User: The target is a PemK family transcriptional regulator from the Parcubacteria group.

Target sequence: MSFDFDNMYCGAIHRGDIILFFEDGKTQECPAVVVQDDALNQGLPTVICAKIEPYQKGDDVFVNEVLLPKEETGLGKDSICMLHKLETIERVQIVAKKAELPEETIQRIYHAVDITLGRFRDRV

Starting minibinder: GRIRAILFEMAREFVEWVAKKMDLSDSQVRELGREGRDLVQELLDDNDFSDSDEEIRRLQRFLFPPMLKVLRRISGDEEAFRRLLQ

A model of the two together, with the target as the first chain:
């Protein structure tokens, strides 16, 4: 059972990608969405992402969160992206790309980021 | 067992893959091989994993980032390393 080195790390990472990464010392993969701009994705050794967790039916979806259908993420379950839980990870920690989110979903994510950061108060 | 053989083979294949992509000295290649094997050994020493294909593929993915970090440290060539990930 060979590992495909070229397939795992030869692809560029783009804004709106659904990725899997490993936290240091933990053997369980974490799903996340890349929220960092592509100019920075190309130049930095780090990537800003928002963690994704399984959605439980009946859970509230708050204004700083985005519901992600399983059809959009390739993760097997409906999920929730929490924009108050942004993390900076090293590019080398990304081990898989599962999907590319549609533009309308990316825009909902950025609206949730704006809410999280209070950006509406900056528009005078 | 099977999981052990596959993970140590991955460490060897990683060195071969890197050698095709980057200019490393013989001493750098040997150090990369040694540290890669140490990472596999440490993982297997502290854990009791199933021998399923799914778990083995997950552990291969888990090992790749630390192997890359060792490579970045050993090579010292940040530009070549960044190009490797593009």

Expert: All structures and binding effects here come from computational prediction, not measurement.

User: What do the binder mutations F62→Y, F64→D and Q86→L do? In helix 3, F62 rests against target F22, K26 and T27, and F64 against F3, F5, M8 and Y9. Terminal Q86 grazes the target.

Expert: Predicted affinity is much lower, with no reliable pose. A charge in F64's hydrophobic pocket is a likely cause, though the mutations are not separated.

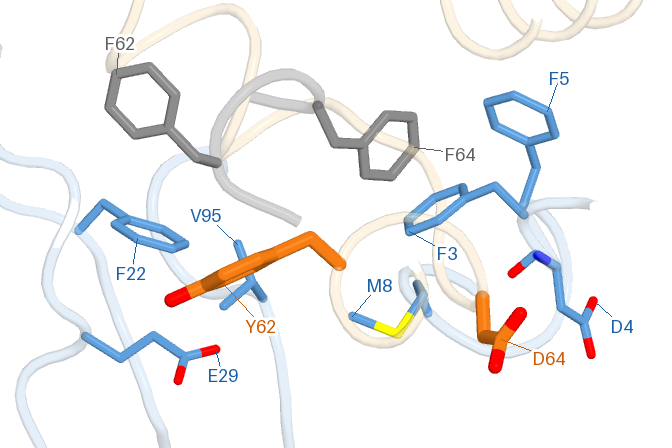
F62→Y and F64→D overlaid on the earlier pose near target F3, F5 and F22, with old side chains gray, new ones orange and target residues blue. These views use one predicted model apiece and draw its polar contacts as dashes; some don't hold up in repeat predictions, and the text doesn't count them.

User: What about F14→T, W17→F and D53→T? Helix 1's F14 and W17 touch target F5, W17 hydrogen-bonds to D6, and helix 3's D53 meets M1.

Expert: This variant underperforms badly in silico and has no dependable pose. Threonine probably covers F5 less well, and phenylalanine lacks tryptophan's hydrogen-bond donor.

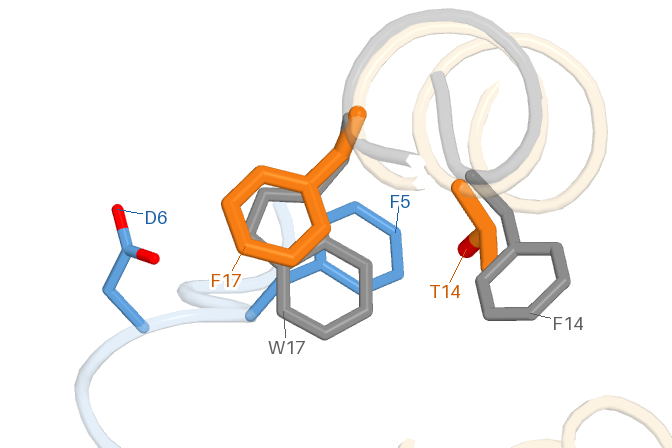
W17→F and F14→T overlaid on the earlier pose beside target F5 and D6.

User: And P65→V? This helix 3 proline sits against target V92, Q93 and V95.

Expert: It is expected to enhance affinity and becomes the current lead. V65 keeps V92 and Q93 but leaves V95, while binder L85 gains V92. Replacing proline may regularize the helix while preserving a compact nonpolar contact.

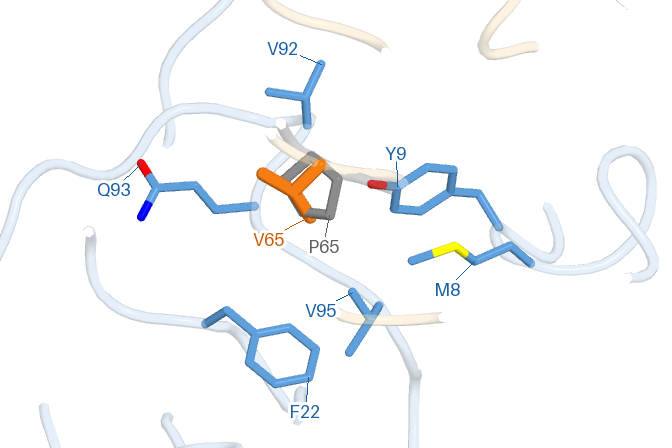
P65→V near target V92, Q93 and V95.

User: Take M10→I, I56→F and Q60→R. Helix 1's M10 contacts target F3 and F5. In helix 3, I56 touches M1, while Q60 bonds to M1's backbone and touches F3.

Expert: The predicted loss is large, and the pose is uncertain. Branched or bulkier side chains may fit poorly around the target's N-terminus.

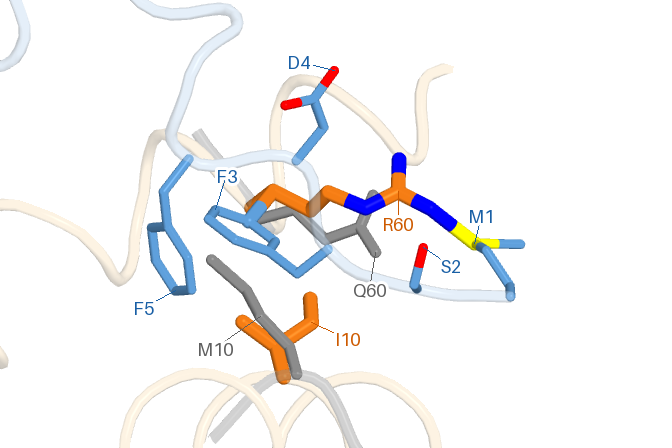
Q60→R and M10→I beside target M1, F3 and F5.

User: How do K69→R and F81→Y fare? Helix 3's K69 forms salt bridges with target D24 and E90, and both it and helix 4's F81 touch V92.

Expert: Predicted affinity is much higher, so both enter the current lead. R69 retains the salt bridges but leaves V92, which Y81 only brushes. Arginine's broad charged group may suit the two carboxylates better, but neither mutation is isolated.

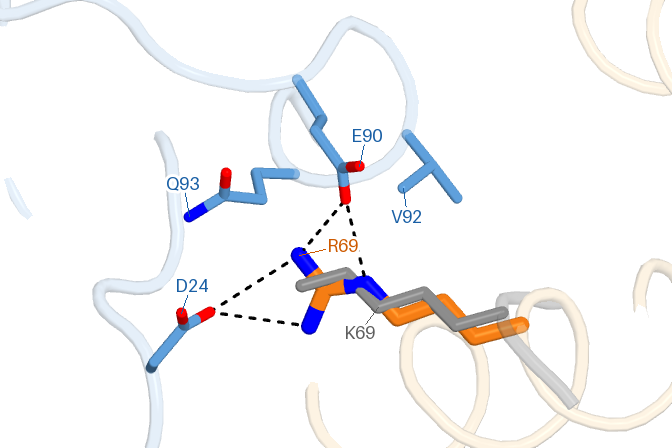
K69→R with target D24, E90, V92 and Q93.

User: What of F49→I and F64→L? Loop residue F49 skims target T27, and F64 lies against F3, F5, M8 and Y9.

Expert: The pair is expected to reduce affinity. I49 has no consistent contact, and L64 keeps three partners but loses Y9, as neighboring contacts shift. Leucine probably fills the pocket less completely.

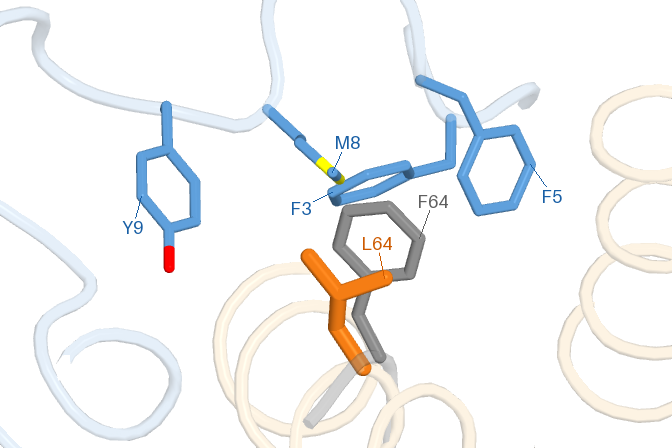
F64→L among target F3, F5, M8 and Y9.

User: Consider K20→R, R57→E and F62→Y. Helix 1's K20 has no lasting target contact, helix 3's R57 touches target M1, and F62 meets F22, K26 and T27.

Expert: This variant outperforms the current lead in silico, and all three carry forward. Their contact partners are unchanged and do not explain the gain. Tyrosine is evidently tolerated at 62, which points away from it as the cause of the first variant's loss.

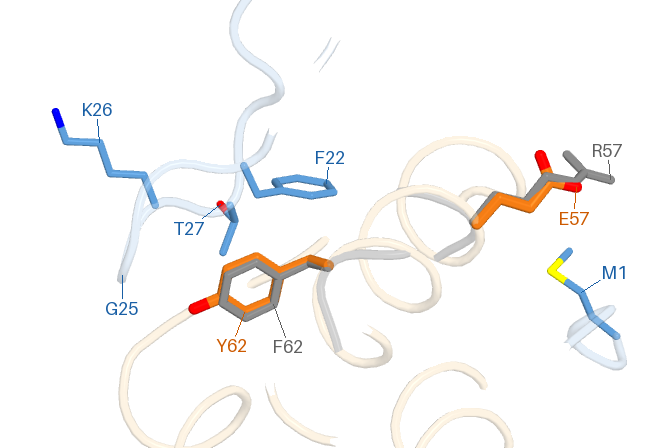
F62→Y and R57→E near target M1, F22, K26 and T27.

User: What about E13→Y, Y62→H and F64→Q? Helix 1's E13 hydrogen-bonds to target S2 and touches F5. Y62 covers F22, K26 and T27, and F64 occupies its hydrophobic pocket.

Expert: It is far inferior by the score, without a credible pose. Polar glutamine probably suits that pocket poorly, though the other mutations may contribute.

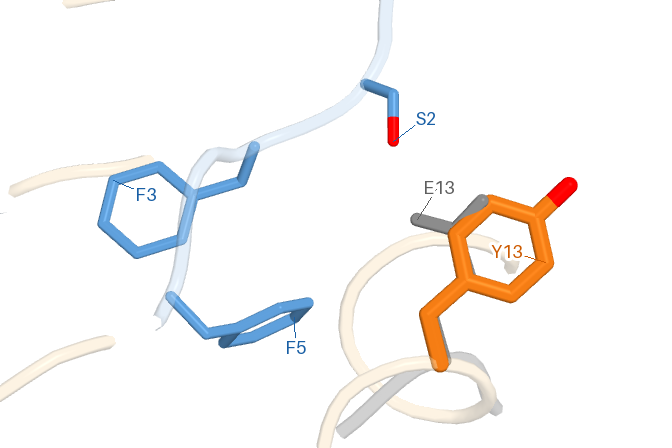
E13→Y overlaid on the earlier pose beside target S2, F3 and F5.

User: And Q60→I, F64→V and Q86→H? Q60 bonds to target M1's backbone, F64 reaches F3, F5, M8 and Y9, and Q86 brushes Y9 and G11.

Expert: Predicted affinity falls sharply. I60 touches F3 but cannot make the hydrogen bond, V64 reaches only F5 and M8, and H86 grazes C10. Helix 1 gains contacts with F3 but loses its bond to S2, suggesting that the target's N-terminus is anchored less well.

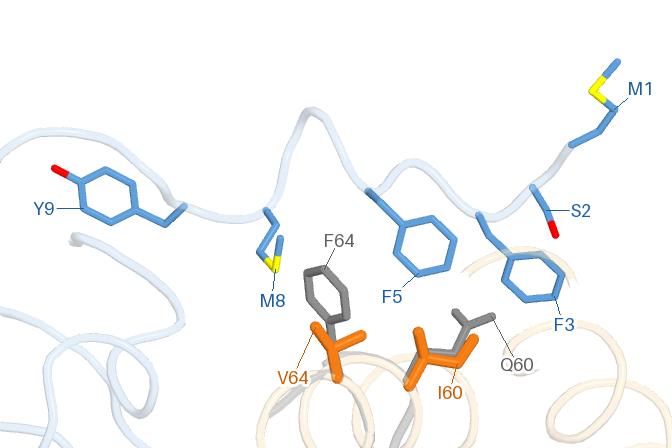
F64→V and Q60→I near target M1, F3, F5 and Y9.

User: Take R2→L, L43→V and R58→W. Helix 1's R2 grazes target M1, and helix 2's L43 grazes T27. Helix 3's R58 touches F22 and hydrogen-bonds to T27's backbone and side chain.

Expert: These give a large predicted loss and no trustworthy pose. Rigid tryptophan probably cannot reproduce both bonds to T27.

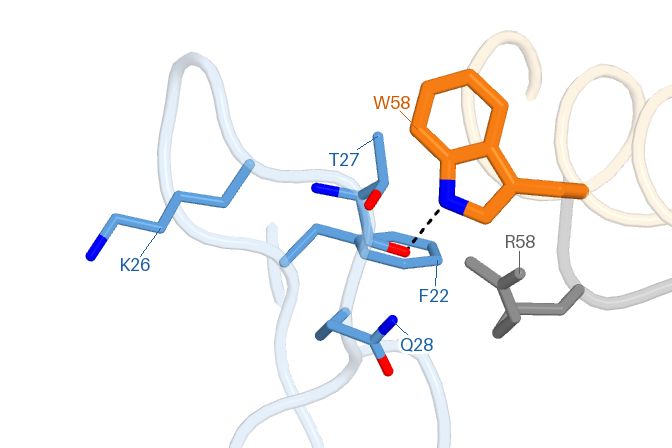
R58→W beside target F22 and T27.

User: What do I56→Y, R61→F and L85→I do? I56 touches target M1. Helix 3's R61 lies against M8 and F22 and forms a salt bridge with E29, and helix 4's L85 meets Y9 and V92.

Expert: They are expected to reduce affinity greatly, and the pose is unresolved. Phenylalanine cannot pair with E29, which is one plausible cause.

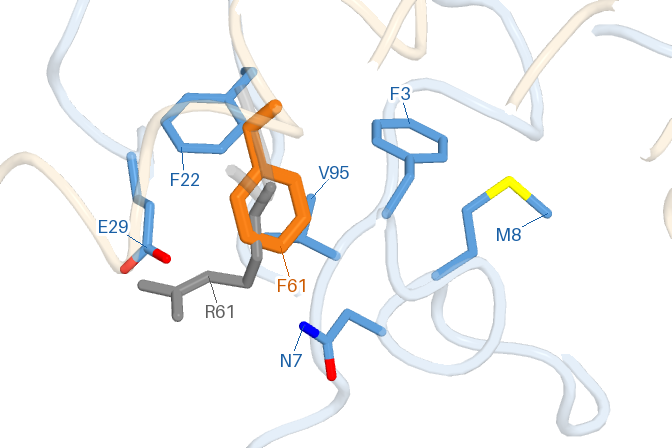
R61→F near target M8, F22 and E29.

User: How about E9→Q, R61→P and F64→T? Helix 1's E9 has no regular target contact, R61 pairs with target E29, and F64 sits among F3, F5, M8 and Y9.

Expert: The variant underperforms heavily in silico, with no convincing pose. Proline removes the charge and may distort helix 3, while threonine is probably too small and polar for the pocket.

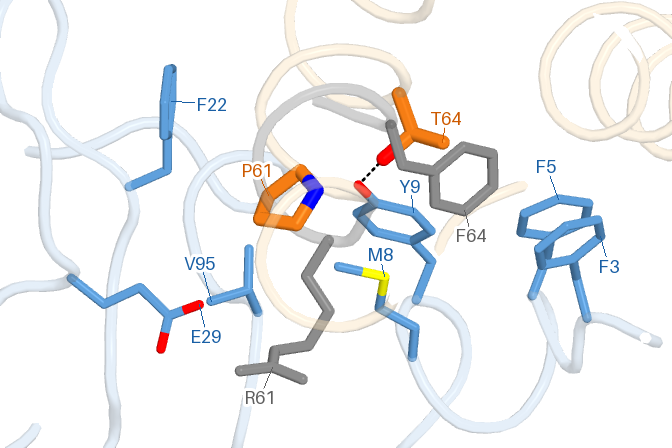
R61→P and F64→T near target F3, F5, M8 and E29.

User: And E13→H, W17→R and L85→H? E13 and W17 touch target F5 and bond to S2 and D6 respectively, while L85 contacts Y9 and V92.

Expert: Predicted affinity is far lower, and placement is unreliable. Polar replacements at 17 and 85 may cover those hydrophobic surfaces poorly.

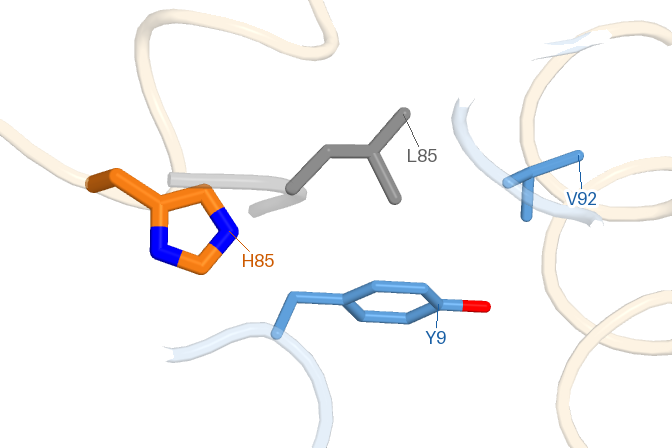
L85→H overlaid on the earlier pose beside target Y9 and V92.

User: What does R61→Q do alone? The arginine touches target M8 and F22 and pairs with E29.

Expert: It produces a large predicted loss. Q61 keeps M8 and F22 but loses the salt bridge. Binder F64 and L68 also lose target Y9, and binder R72 loses its salt bridge with E90. The charge pair at 61 therefore seems to help position the whole helix.

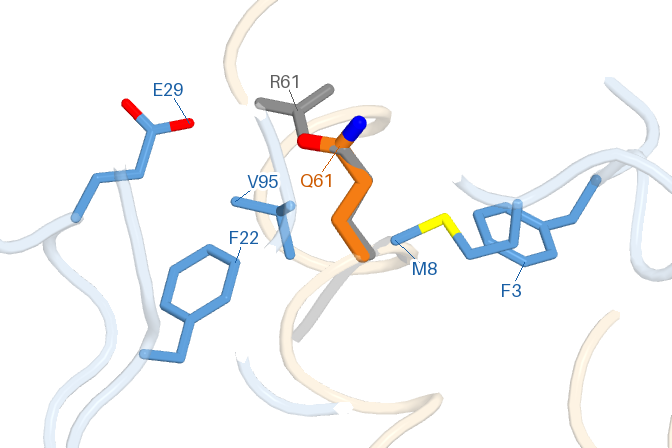
R61→Q near target M8, F22 and E29.

User: Consider Y62→H, L68→Y and Y81→F. Y62 meets target F22, K26 and T27, helix 3's L68 touches Y9 and V92, and Y81 skims V92.

Expert: This is much inferior by the score and yields no reliable pose. Histidine offers less surface, and tyrosine may crowd position 68. The reversion at 81 cannot be judged separately.

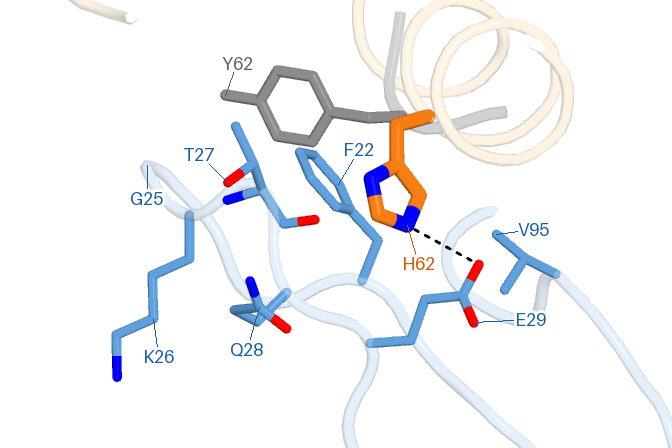
Y62→H beside target F22, K26 and T27.

User: What about W17→F with R58→A? W17 contacts target F5 and D6, and R58 contacts F22 and T27.

Expert: Expected affinity drops steeply, leaving the pose in doubt. Neither new side chain can donate a hydrogen bond, so the links to D6 and T27 are probably both lost.

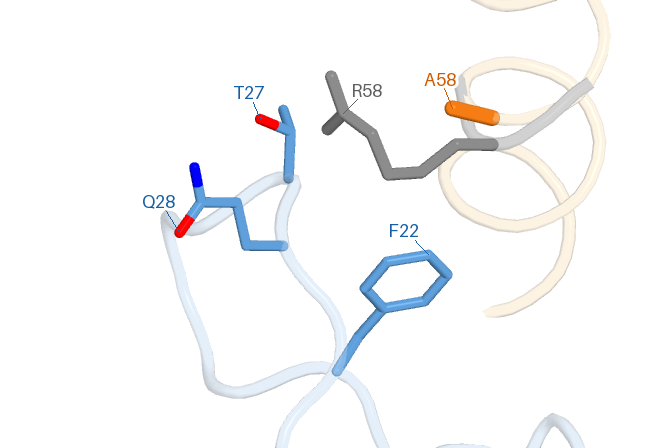
R58→A near target F22 and T27.

User: And R58→E alone, replacing the arginine that touches target F22 and bonds to T27?

Expert: The predicted loss is large, with no dependable pose. Glutamate cannot donate to T27's backbone carbonyl and may be repelled by target E29.

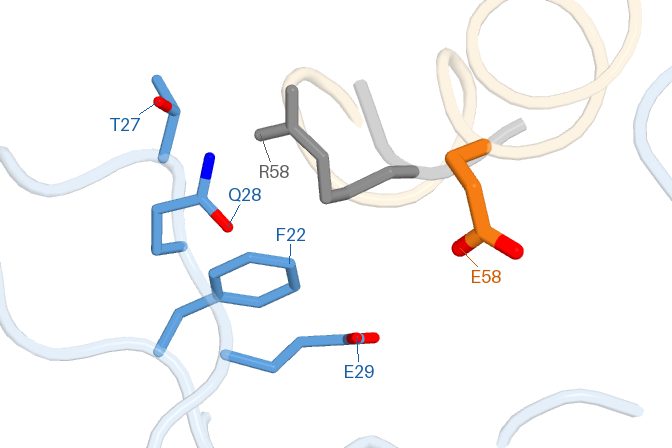
R58→E overlaid on the earlier pose near target F22, T27 and E29.

User: How do R58→Q, Q60→V and V65→M fare? R58 bonds to target T27, Q60 bonds to M1's backbone, and V65 touches V92 and Q93.

Expert: They underperform by a wide margin in silico. Q58 keeps F22 and T27's backbone but loses the side-chain bond. V60 retains only F3, and binder D53 and I56 lose M1. M65 adds F22 and helix 1 gains contacts with F3, but these apparently do not offset the missing hydrogen bonds.

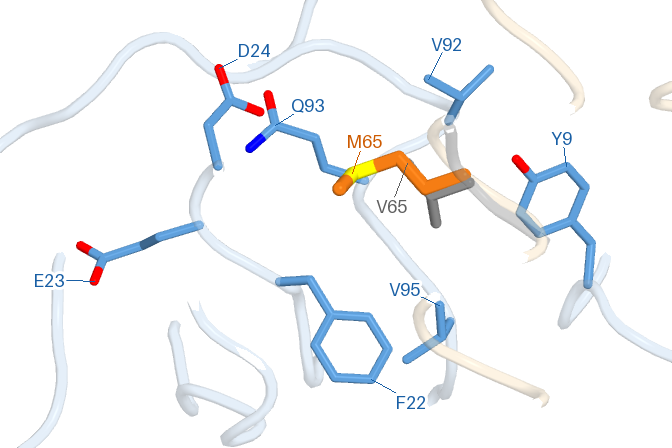
V65→M near target F22, V92 and Q93.

User: What about R2→F, where the helix 1 arginine just brushes target M1?

Expert: It is expected to reduce affinity greatly. F2 makes no consistent contact, and binder I6 loses M1. Such small contact changes do not readily explain a loss this large.

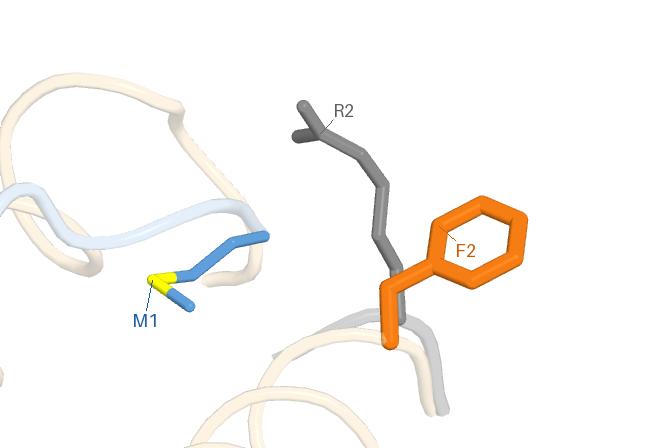
R2→F beside target M1.

User: Which design is best overall, and what does this target want?

Expert: The best carries K20→R, R57→E, F62→Y, P65→V, K69→R and F81→Y. Its modelled interface is confident, and predicted affinity is much higher than at the start.

Best design: GRIRAILFEMAREFVEWVARKMDLSDSQVRELGREGRDLVQELLDDNDFSDSDEEIERLQRYLFVPMLRVLRRISGDEEAYRRLLQ

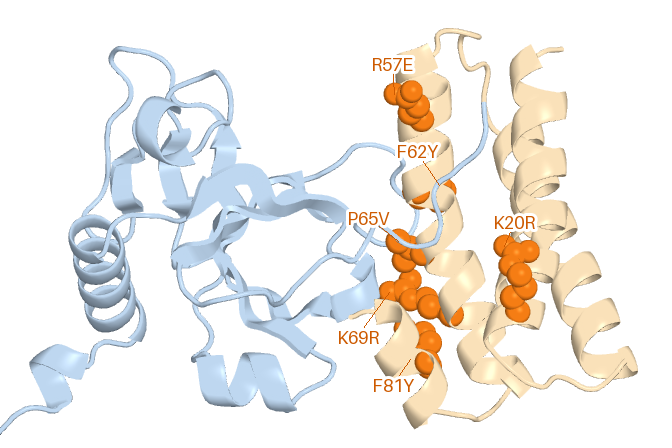
The final complex, with the target pale blue, the binder pale orange and side chains that differ from the start as orange spheres.

The predictions favor a hydrophobic center on helix 3, with phenylalanine at 64 against target F3, F5, M8 and Y9, and tyrosine or phenylalanine at 62 against F22. Valine at 65 and leucines at 68 and 85 cover target V92. On helix 1, M10, F14 and W17 surround target F5.

Around that center they favor specific polar partners: arginine at 58 for target T27, at 61 for E29, and at 69 for D24 and E90, with glutamine at 60 for M1's backbone and tryptophan at 17 for D6.

Single mutations argue against glutamate at 58, glutamine at 61, phenylalanine at 2 and keeping proline at 65. Combined mutations suggest, less directly, avoiding smaller or polar residues at 64, histidine at 62, and replacements that remove the hydrogen bonds at 17 or 60.